# Reading a nanobody interface with a DsbA family protein

Target, a DsbA family protein from Streptomyces: MSDPAITPVTLDVWCELQCPDCRSALADLHALRERYGDRLDIRLRHFPLDKHQHAAAAAQAAEEAAAQLGSGTAWPYVEAVLARVKDLAEQGEPVLLEVAREQGLDAEEMETALIDGRHFLAVDADEAEGRAIGVKGTPTYEIGGKILDGSKDQTGLRERIEEIADGLLGAGS

Starting nanobody (VHH): QVQLVESGGGLVQAGGSLRLSCAASGFTFGPLVMAWYRQAPGKEREWVAAIKVSTGKTKYADSVKGRFTISRDNAKNTVYLQMNSLKPEDTAVYYCYVLGSNFYWGQGTQVTVSA

Predicted structure:
Amino acid sequence: MSDPAITPVTLDVWCELQCPDCRSALADLHALRERYGDRLDIRLRHFPLDKHQHAAAAAQAAEEAAAQLGSGTAWPYVEAVLARVKDLAEQGEPVLLEVAREQGLDAEEMETALIDGRHFLAVDADEAEGRAIGVKGTPTYEIGGKILDGSKDQTGLRERIEEIADGLLGAGS
Amino acid sequence: QVQLVESGGGLVQAGGSLRLSCAASGFTFGPLVMAWYRQAPGKEREWVAAIKVSTGKTKYADSVKGRFTISRDNAKNTVYLQMNSLKPEDTAVYYCYVLGSNFYWGQGTQVTVSA
């Protein structure tokens, strides 16, 4: 268990599941998890892009996966959908339900959640907050009040995130 | 630019009926789900009914099952809410909602059910 006096640093990742650049960002997110463990809390923030037909539906599916798991972000689900980003673009909802089945989630309940829209408020709130802080594309990172736009070029962003995280954790504290 | 135009609201006595319409246009990709929500004074907006465009599959909130019917006219890209056996508790602004590449809302139509 971590020391109760240590508060994890939050890294918000504004992202959507039909975005190839968000898929490309997974390697950096894996490296960050390996380096910081539970000292860095990496959270998915939804930002469905209008140009991607299935992004809003995929965001709701991710929220349903998290609800079924009782967690904040269902990273195994999110990463599996991103790994099939081209299939999602071409096929839509069947991919979302297939990934759910593969991970032992209730795909019938997920289909219902996409129909009744039970998660739209959570997705809309994330999108609204992203717009309010200046997110314009995905992926975009927020850590320590700093906004790092990776939507055009992700070069050097992991190092910048590490610098900010180390400063907030007080490197060696 | 996506446009959702609602109509059919009004004042009706308890036990009466109304039919709401929402005409949807301007999508680059067609809608995936079309739905109705409502918001009573001082309450949060709540889901009422939805229809999946690809299959016609419908779902209803428990409070309206058996009284409300959602349907869709494929040719006109219009969704309807037939509201029967209306109760004063159904009084609200009713909103058309569309899930497409993003979330889209109409401006709302008032339904008032008098005792």
């Amino acid at each position: 268990m971590s020391d109760p006096a240590i508060t994890p640093v939050t890294l918000d990742v504004w992202c959507e599941l039909q975005c190839p650049d968000c898929r490309s960002a997974l390697a950096d997110l894996h490296a960050l998890r390996e380096r910081y463990g539970d000292r860095l809390d990496i959270r998915l923030r939804h930002f469905p892009l209008d140009k991607h037909q299935h992004a809003a539906a995929a965001a709701q599916a991710a929220e349903e996966a998290a609800a079924q798991l009782g967690s904040g972000t269902a990273w195994p689900y999110v990463e599996a959908v991103l790994a099939r980003v081209k299939d999602l673009a071409e096929q839509g909802e069947p991919v979302l339900l297939e990934v759910a089945r593969e991970q032992g989630l209730d795909a019938e309940e997920m289909e219902t959640a996409l129909i009744d829209g039970r998660h739209f408020l959570a997705v809309d709130a994330d999108e609204a907050e992203g717009r309010a802080i200046g997110v314009k594309g995905t992926p975009t990172y927020e850590i320590g009040g700093k906004i790092l736009d990776g939507s055009k070029d992700q070069t050097g962003l992991r190092e910048r995130i590490e610098e900010i995280a180390d400063g907030l954790l007080g490197a060696g504290s | 630019q996506v446009q959702l135009v609602e109509s059919g609201g009004g004042l009706v006595q308890a036990g009466g009926s109304l039919r709401l319409s929402c005409a949807a246009s301007g999508f680059t990709f067609g809608p995936l789900v079309m739905a109705w929500y409502r918001q009573a004074p001082g309450k949060e907006r709540e889901w009422v009914a939805a229809i999946k465009v690809s299959t016609g599959k419908t779902k209803y909130a428990d409070s309206v099952k058996g009284r409300f019917t959602i349907s869709r006219d494929n040719a006109k890209n219009t969704v309807y809410l037939q509201m029967n056996s209306l109760k004063p508790e159904d009084t609200a602004v009713y909103y058309c909602y569309v899930l497409g590449s993003n979330f889209y809302w109409g401006q709302g139509t008032q339904v008032t059910v008098s005792a």

The site spans the target's loop from Pro48 to Gln53 and nearby helical surfaces, which mix acidic side chains with hydrophobic ones such as Ile115 and Phe120. All structures and binding outcomes here are predictions from a modelled interface, not measurements.

Numbering is sequential along each chain rather than by an antibody scheme, and residues belong to the nanobody unless marked as the target's. Each design is made from, and compared with, the best so far, called the working design.

## The acidic patches and their neighbors

Q: What follows from K52Y and K57H in CDR2, with G100L in CDR3?

A: A large predicted loss. In the starting design, both lysines lie against target Ile115 and form salt bridges with target Glu111, and Lys52 also pairs with target Glu93. Gly100 only grazes the target. Removing positive charge plausibly hurts, but the complex cannot be modelled reliably and no substitution is isolated.

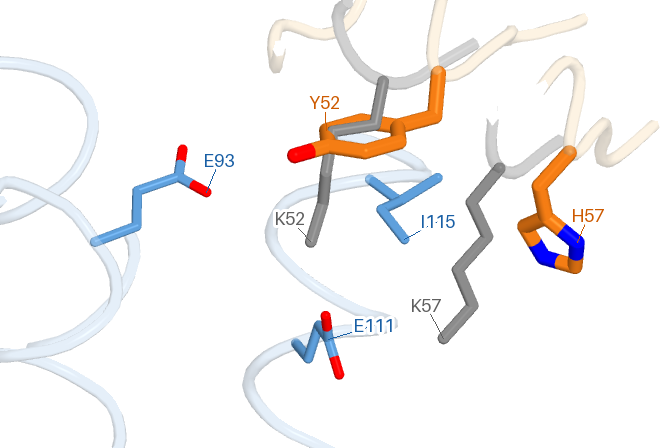
K52Y and K57H by target Glu93, Glu111 and Ile115, with old side chains gray, new ones orange and target residues blue. The close-ups each come from a single predicted structure, whose polar contacts are dashed; some don't hold up in repeat predictions, and the text doesn't count them.

Q: How does N102Q in CDR3 fare?

A: The modelled interaction gets stronger, and this becomes the working design. Asn102 hydrogen-bonds to target Asp50 and Glu127, whereas Gln102 bonds to the backbone of target Pro48 and rests on target Asp50. The longer amide may fit this loop better, although Tyr37 and Tyr97 lose packing on target Phe120.

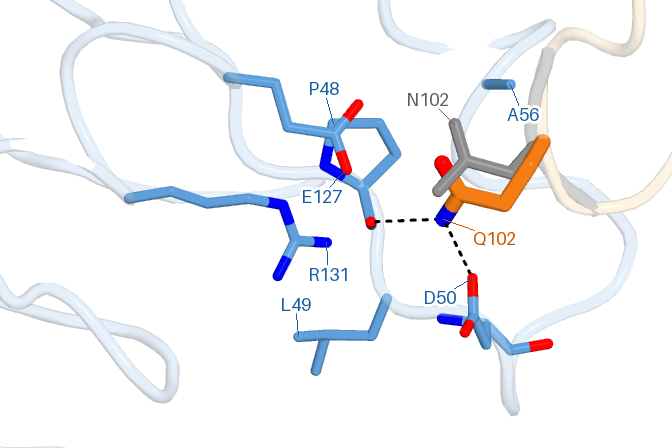
N102Q among target Pro48, Asp50 and Glu127.

Q: What about A50M in CDR2, with S101Q and F103W in CDR3?

A: The set is predicted to be very damaging and gives no dependable pose. Ala50 originally meets target Ile115, Ser101 bonds to the backbone of target Asp50, and Phe103 lies against target Ala56, Gln60, Phe120 and Val123. Every replacement is larger, so crowding is a possible cause.

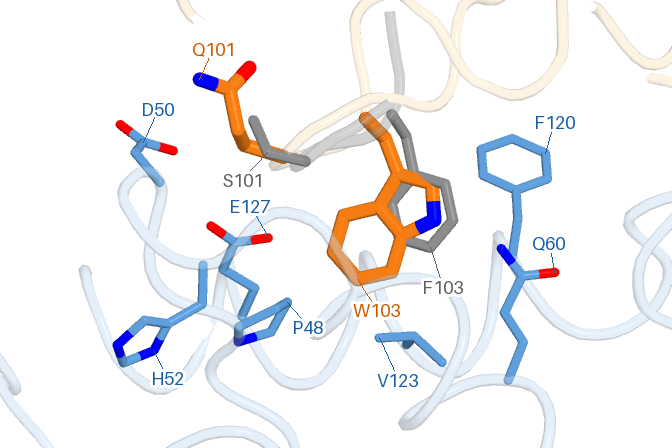
F103W and S101Q near target Asp50, Gln60, Phe120 and Val123.

Q: What happens with F29Y, K52E and L99M, one in each CDR?

A: The modelled interaction gets much weaker. Glu52 puts negative charge beside target Glu93 and Glu111, likely turning attraction into repulsion. Met99 keeps leucine's contact with target Ala57 but not target Ala56. Tyr29 retains packing on target Lys51 and Gln53 and adds a hydrogen bond to that lysine's backbone.

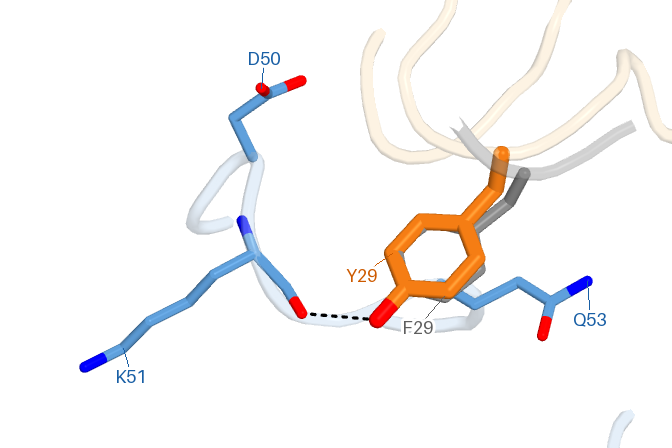
F29Y beside target Asp50, Lys51 and Gln53.

## Around target Phe120

Q: What does Y97S in CDR3 do alone?

A: It brings a predicted loss. Tyr97 only brushes target Gln60 and Phe120, and Ser97 makes no lasting contact. Such light contacts explain little, though the ring may support its neighbors.

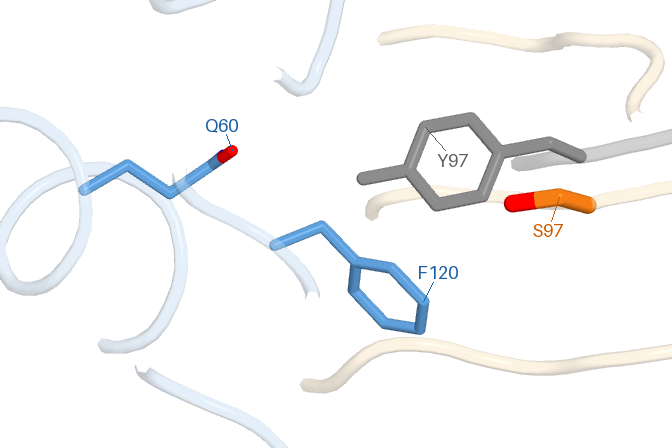
Y97S near target Gln60 and Phe120.

Q: How do L32Y in CDR1 and Y97I and F103Y in CDR3 perform together?

A: They are predicted to be strongly damaging. Position 32 shifts from target His54 to target Ala57, Ile97 settles on target Phe120, and Tyr103 keeps its packing while hydrogen-bonding to target Gln60. Elsewhere, Val33 leaves target Ile115 and Tyr37 loses its bond to the backbone of target Asp116. Added local contacts may thus come at the expense of the overall fit.

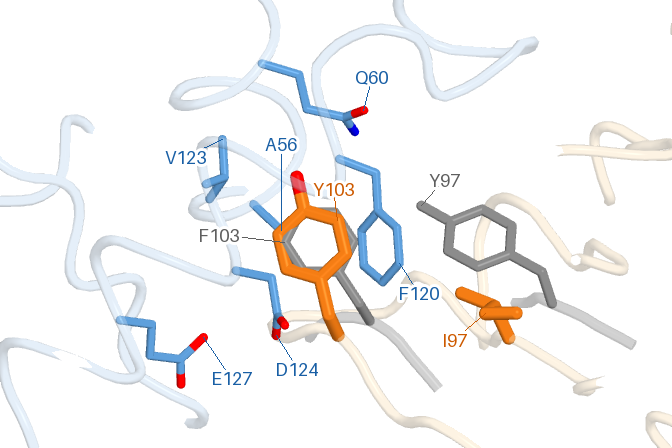
F103Y and Y97I near target Gln60, Phe120 and Val123.

## The target loop and Ile115

Q: What results from combining F29H, A50V and Q102H?

A: A large predicted loss. His29 keeps its packing and bonds to the backbone of target Lys51. His102 trades the backbone bond to target Pro48 for bonds to target Asp50 and Glu127, the partners Asn102 had. Val50 still touches target Ile115, but Val33 and Lys59 no longer do, perhaps because the branched side chain displaces them.

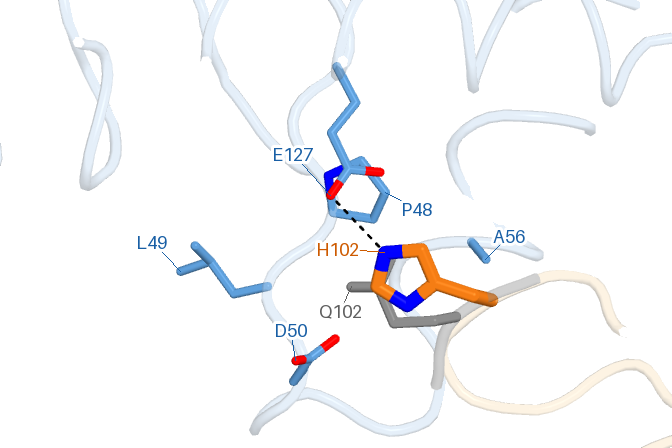
Q102H among target Pro48, Asp50 and Glu127.

Q: And G30P in CDR1, together with A50S and S101N?

A: This combination is predicted to be advantageous and becomes the working design. Where Gly30 barely meets target Gln53, Pro30 hydrogen-bonds to it through the backbone. Ser50 stays against target Ile115 and adds a bond to its backbone. Asn101 preserves serine's contacts with target Asp50 and Gln53, while Leu32 now touches target Glu93. A stiffer CDR1 and the new hydrogen bonds may all help, but the credit cannot be divided.

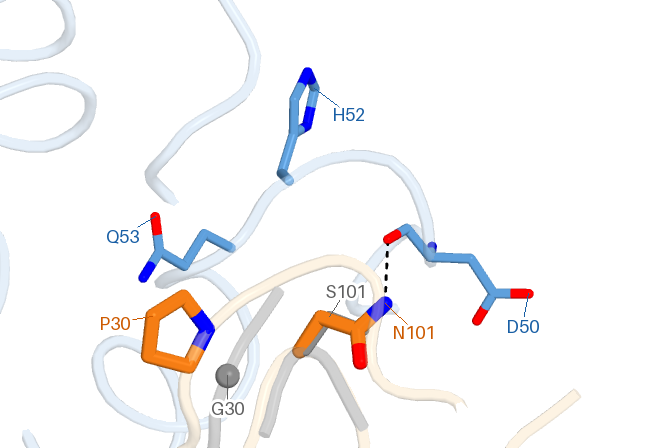
S101N and G30P beside target Asp50, His52 and Gln53.

Q: What is the effect of F29M, L32I and N101R?

A: The modelled interaction weakens sharply, leaving no trustworthy pose. The substitutions replace the ring on target Lys51 and Gln53, the leucine on target Glu93 and the compact amide by target Asp50. Arginine might seem suited to an aspartate, but the existing bond is to its backbone.

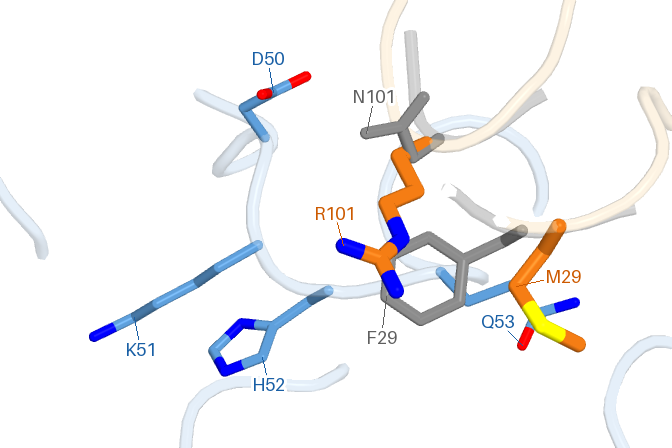
N101R and F29M near target Asp50, Lys51 and Gln53.

## The helical face at target Gln60

Q: How does Y97L compare with the working design?

A: It gives a predicted loss, even though Leu97 packs against target Phe120 more than tyrosine does. Tyr37 switches its backbone partner from target Asp116 to target Gly117, and Leu32 leaves target Glu93. As with serine, removing the tyrosine may disturb the surrounding interface.

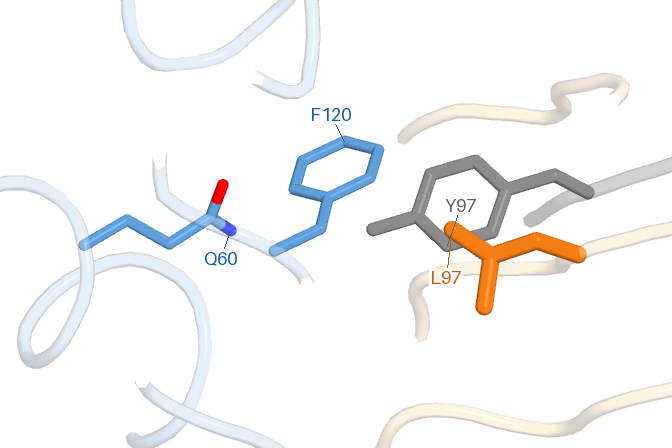
Y97L near target Gln60 and Phe120.

Q: What comes of F29T, Y97S and F103V?

A: The trio is predicted to be highly damaging. Thr29 retains target Gln53 but loses target Lys51, Ser97 scarcely reaches target Phe120, and Val103 gives up target Ala56, Gln60 and Val123, keeping only target Phe120. Shrinking these rings probably leaves the surface poorly filled.

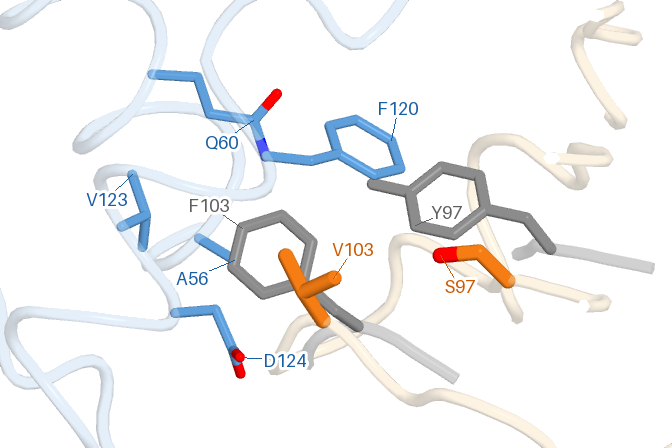
F103V and Y97S near target Ala56, Gln60, Phe120 and Val123.

Q: What does F103H do on its own?

A: It yields a predicted gain and is carried into the working design. His103 loses phenylalanine's contact with target Ala56 but stays on target Phe120 and Val123, adding hydrogen bonds to target Gln60 and Asp124. A compact polar ring appears to suit this border between hydrophobic and polar surface. Tyr97 now also bonds to target Gln60.

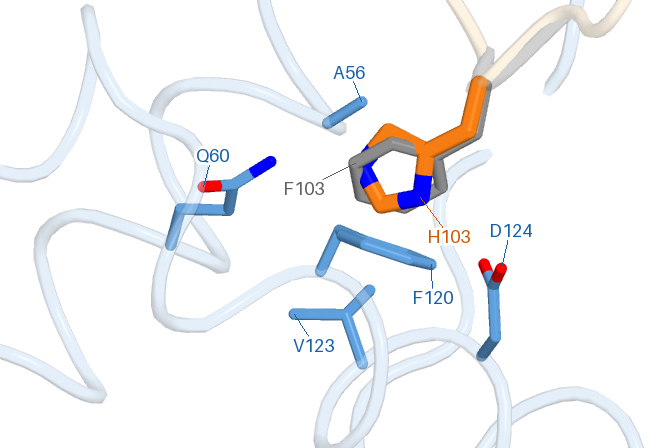
F103H among target Gln60, Phe120, Val123 and Asp124.

## Around target Gln53

Q: What is the outcome of F29L?

A: The modelled interaction becomes far weaker. Leu29 still touches target Gln53 but loses target Lys51. Hydrophobicity alone seems insufficient, and phenylalanine's broad, flat ring may be needed to span both.

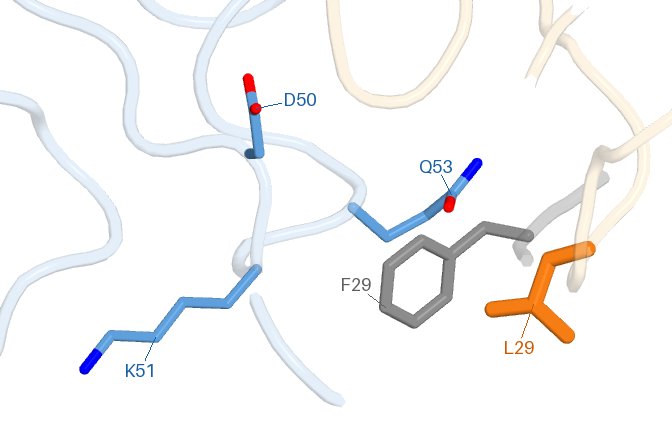
F29L beside target Asp50, Lys51 and Gln53.

Q: How do S50D, Y97S and N101S fare together?

A: The predicted loss is large, and the pose is unreliable. Ser50's bond to the backbone of target Ile115 is at risk, since aspartate cannot normally donate to a carbonyl. The tyrosine bonded to target Gln60 is also gone. Ser101 bonds to the backbone of target Asp50 in earlier designs, making it a less likely cause.

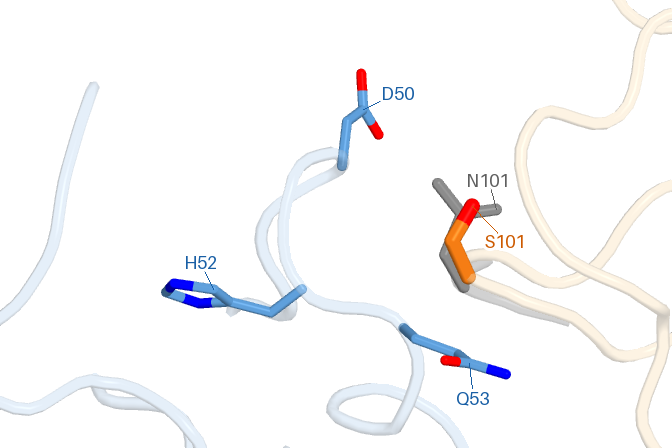
N101S by target Asp50, His52 and Gln53, with the variant laid onto the earlier design's pose.

Q: What does P30S change?

A: It is predicted to be damaging. Ser30 keeps the backbone hydrogen bond to target Gln53, so contacts do not explain the result. Proline's rigidity may help hold CDR1 in shape.

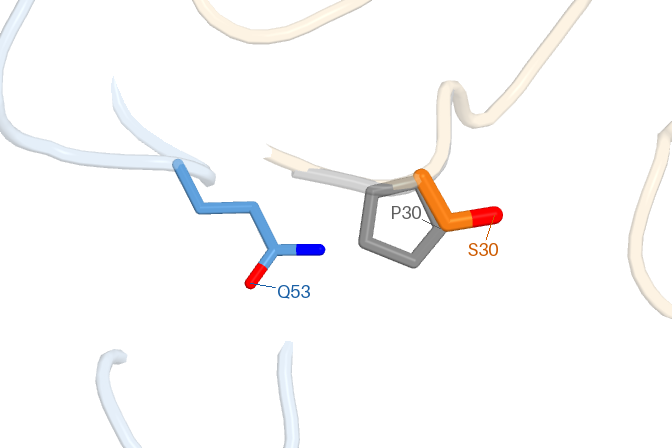
P30S beside target Gln53.

## What the target wants

The best design carries G30P, A50S, S101N, N102Q and F103H, with a large predicted gain over the start and a confidently modelled interface.

Its sequence: QVQLVESGGGLVQAGGSLRLSCAASGFTFPPLVMAWYRQAPGKEREWVASIKVSTGKTKYADSVKGRFTISRDNAKNTVYLQMNSLKPEDTAVYYCYVLGNQHYWGQGTQVTVSA

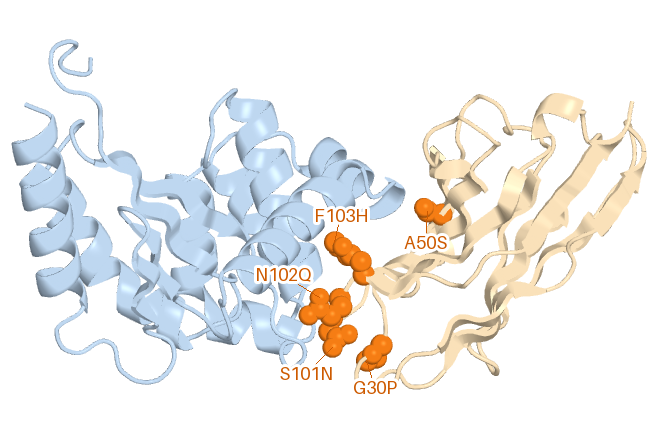
The final complex, with the target pale blue, the nanobody pale orange and side chains that differ from the start as orange spheres.

Single substitutions give the clearest guidance. The predictions favor phenylalanine at 29 and proline at 30 against the target loop, glutamine at 102 reaching the backbone of target Pro48, tyrosine at 97 near target Gln60, and histidine at 103, combining packing on target Phe120 and Val123 with hydrogen bonds to target Gln60 and Asp124.

Less certainly, because the evidence comes from combinations, they favor lysines at 52 and 57 facing the target's glutamates, leucine at 99 on target Ala56 and Ala57, and small hydrogen-bond donors at 50 and 101. Framework residues Tyr37, Trp47 and Trp105, never varied, cover target Asp116 and Phe120.

The predictions argue against negative charge at 50 or 52, long side chains at 50 or 101, and aliphatic replacements for the rings at 29, 97 and 103. An added contact alone does not ensure a stronger modelled interaction.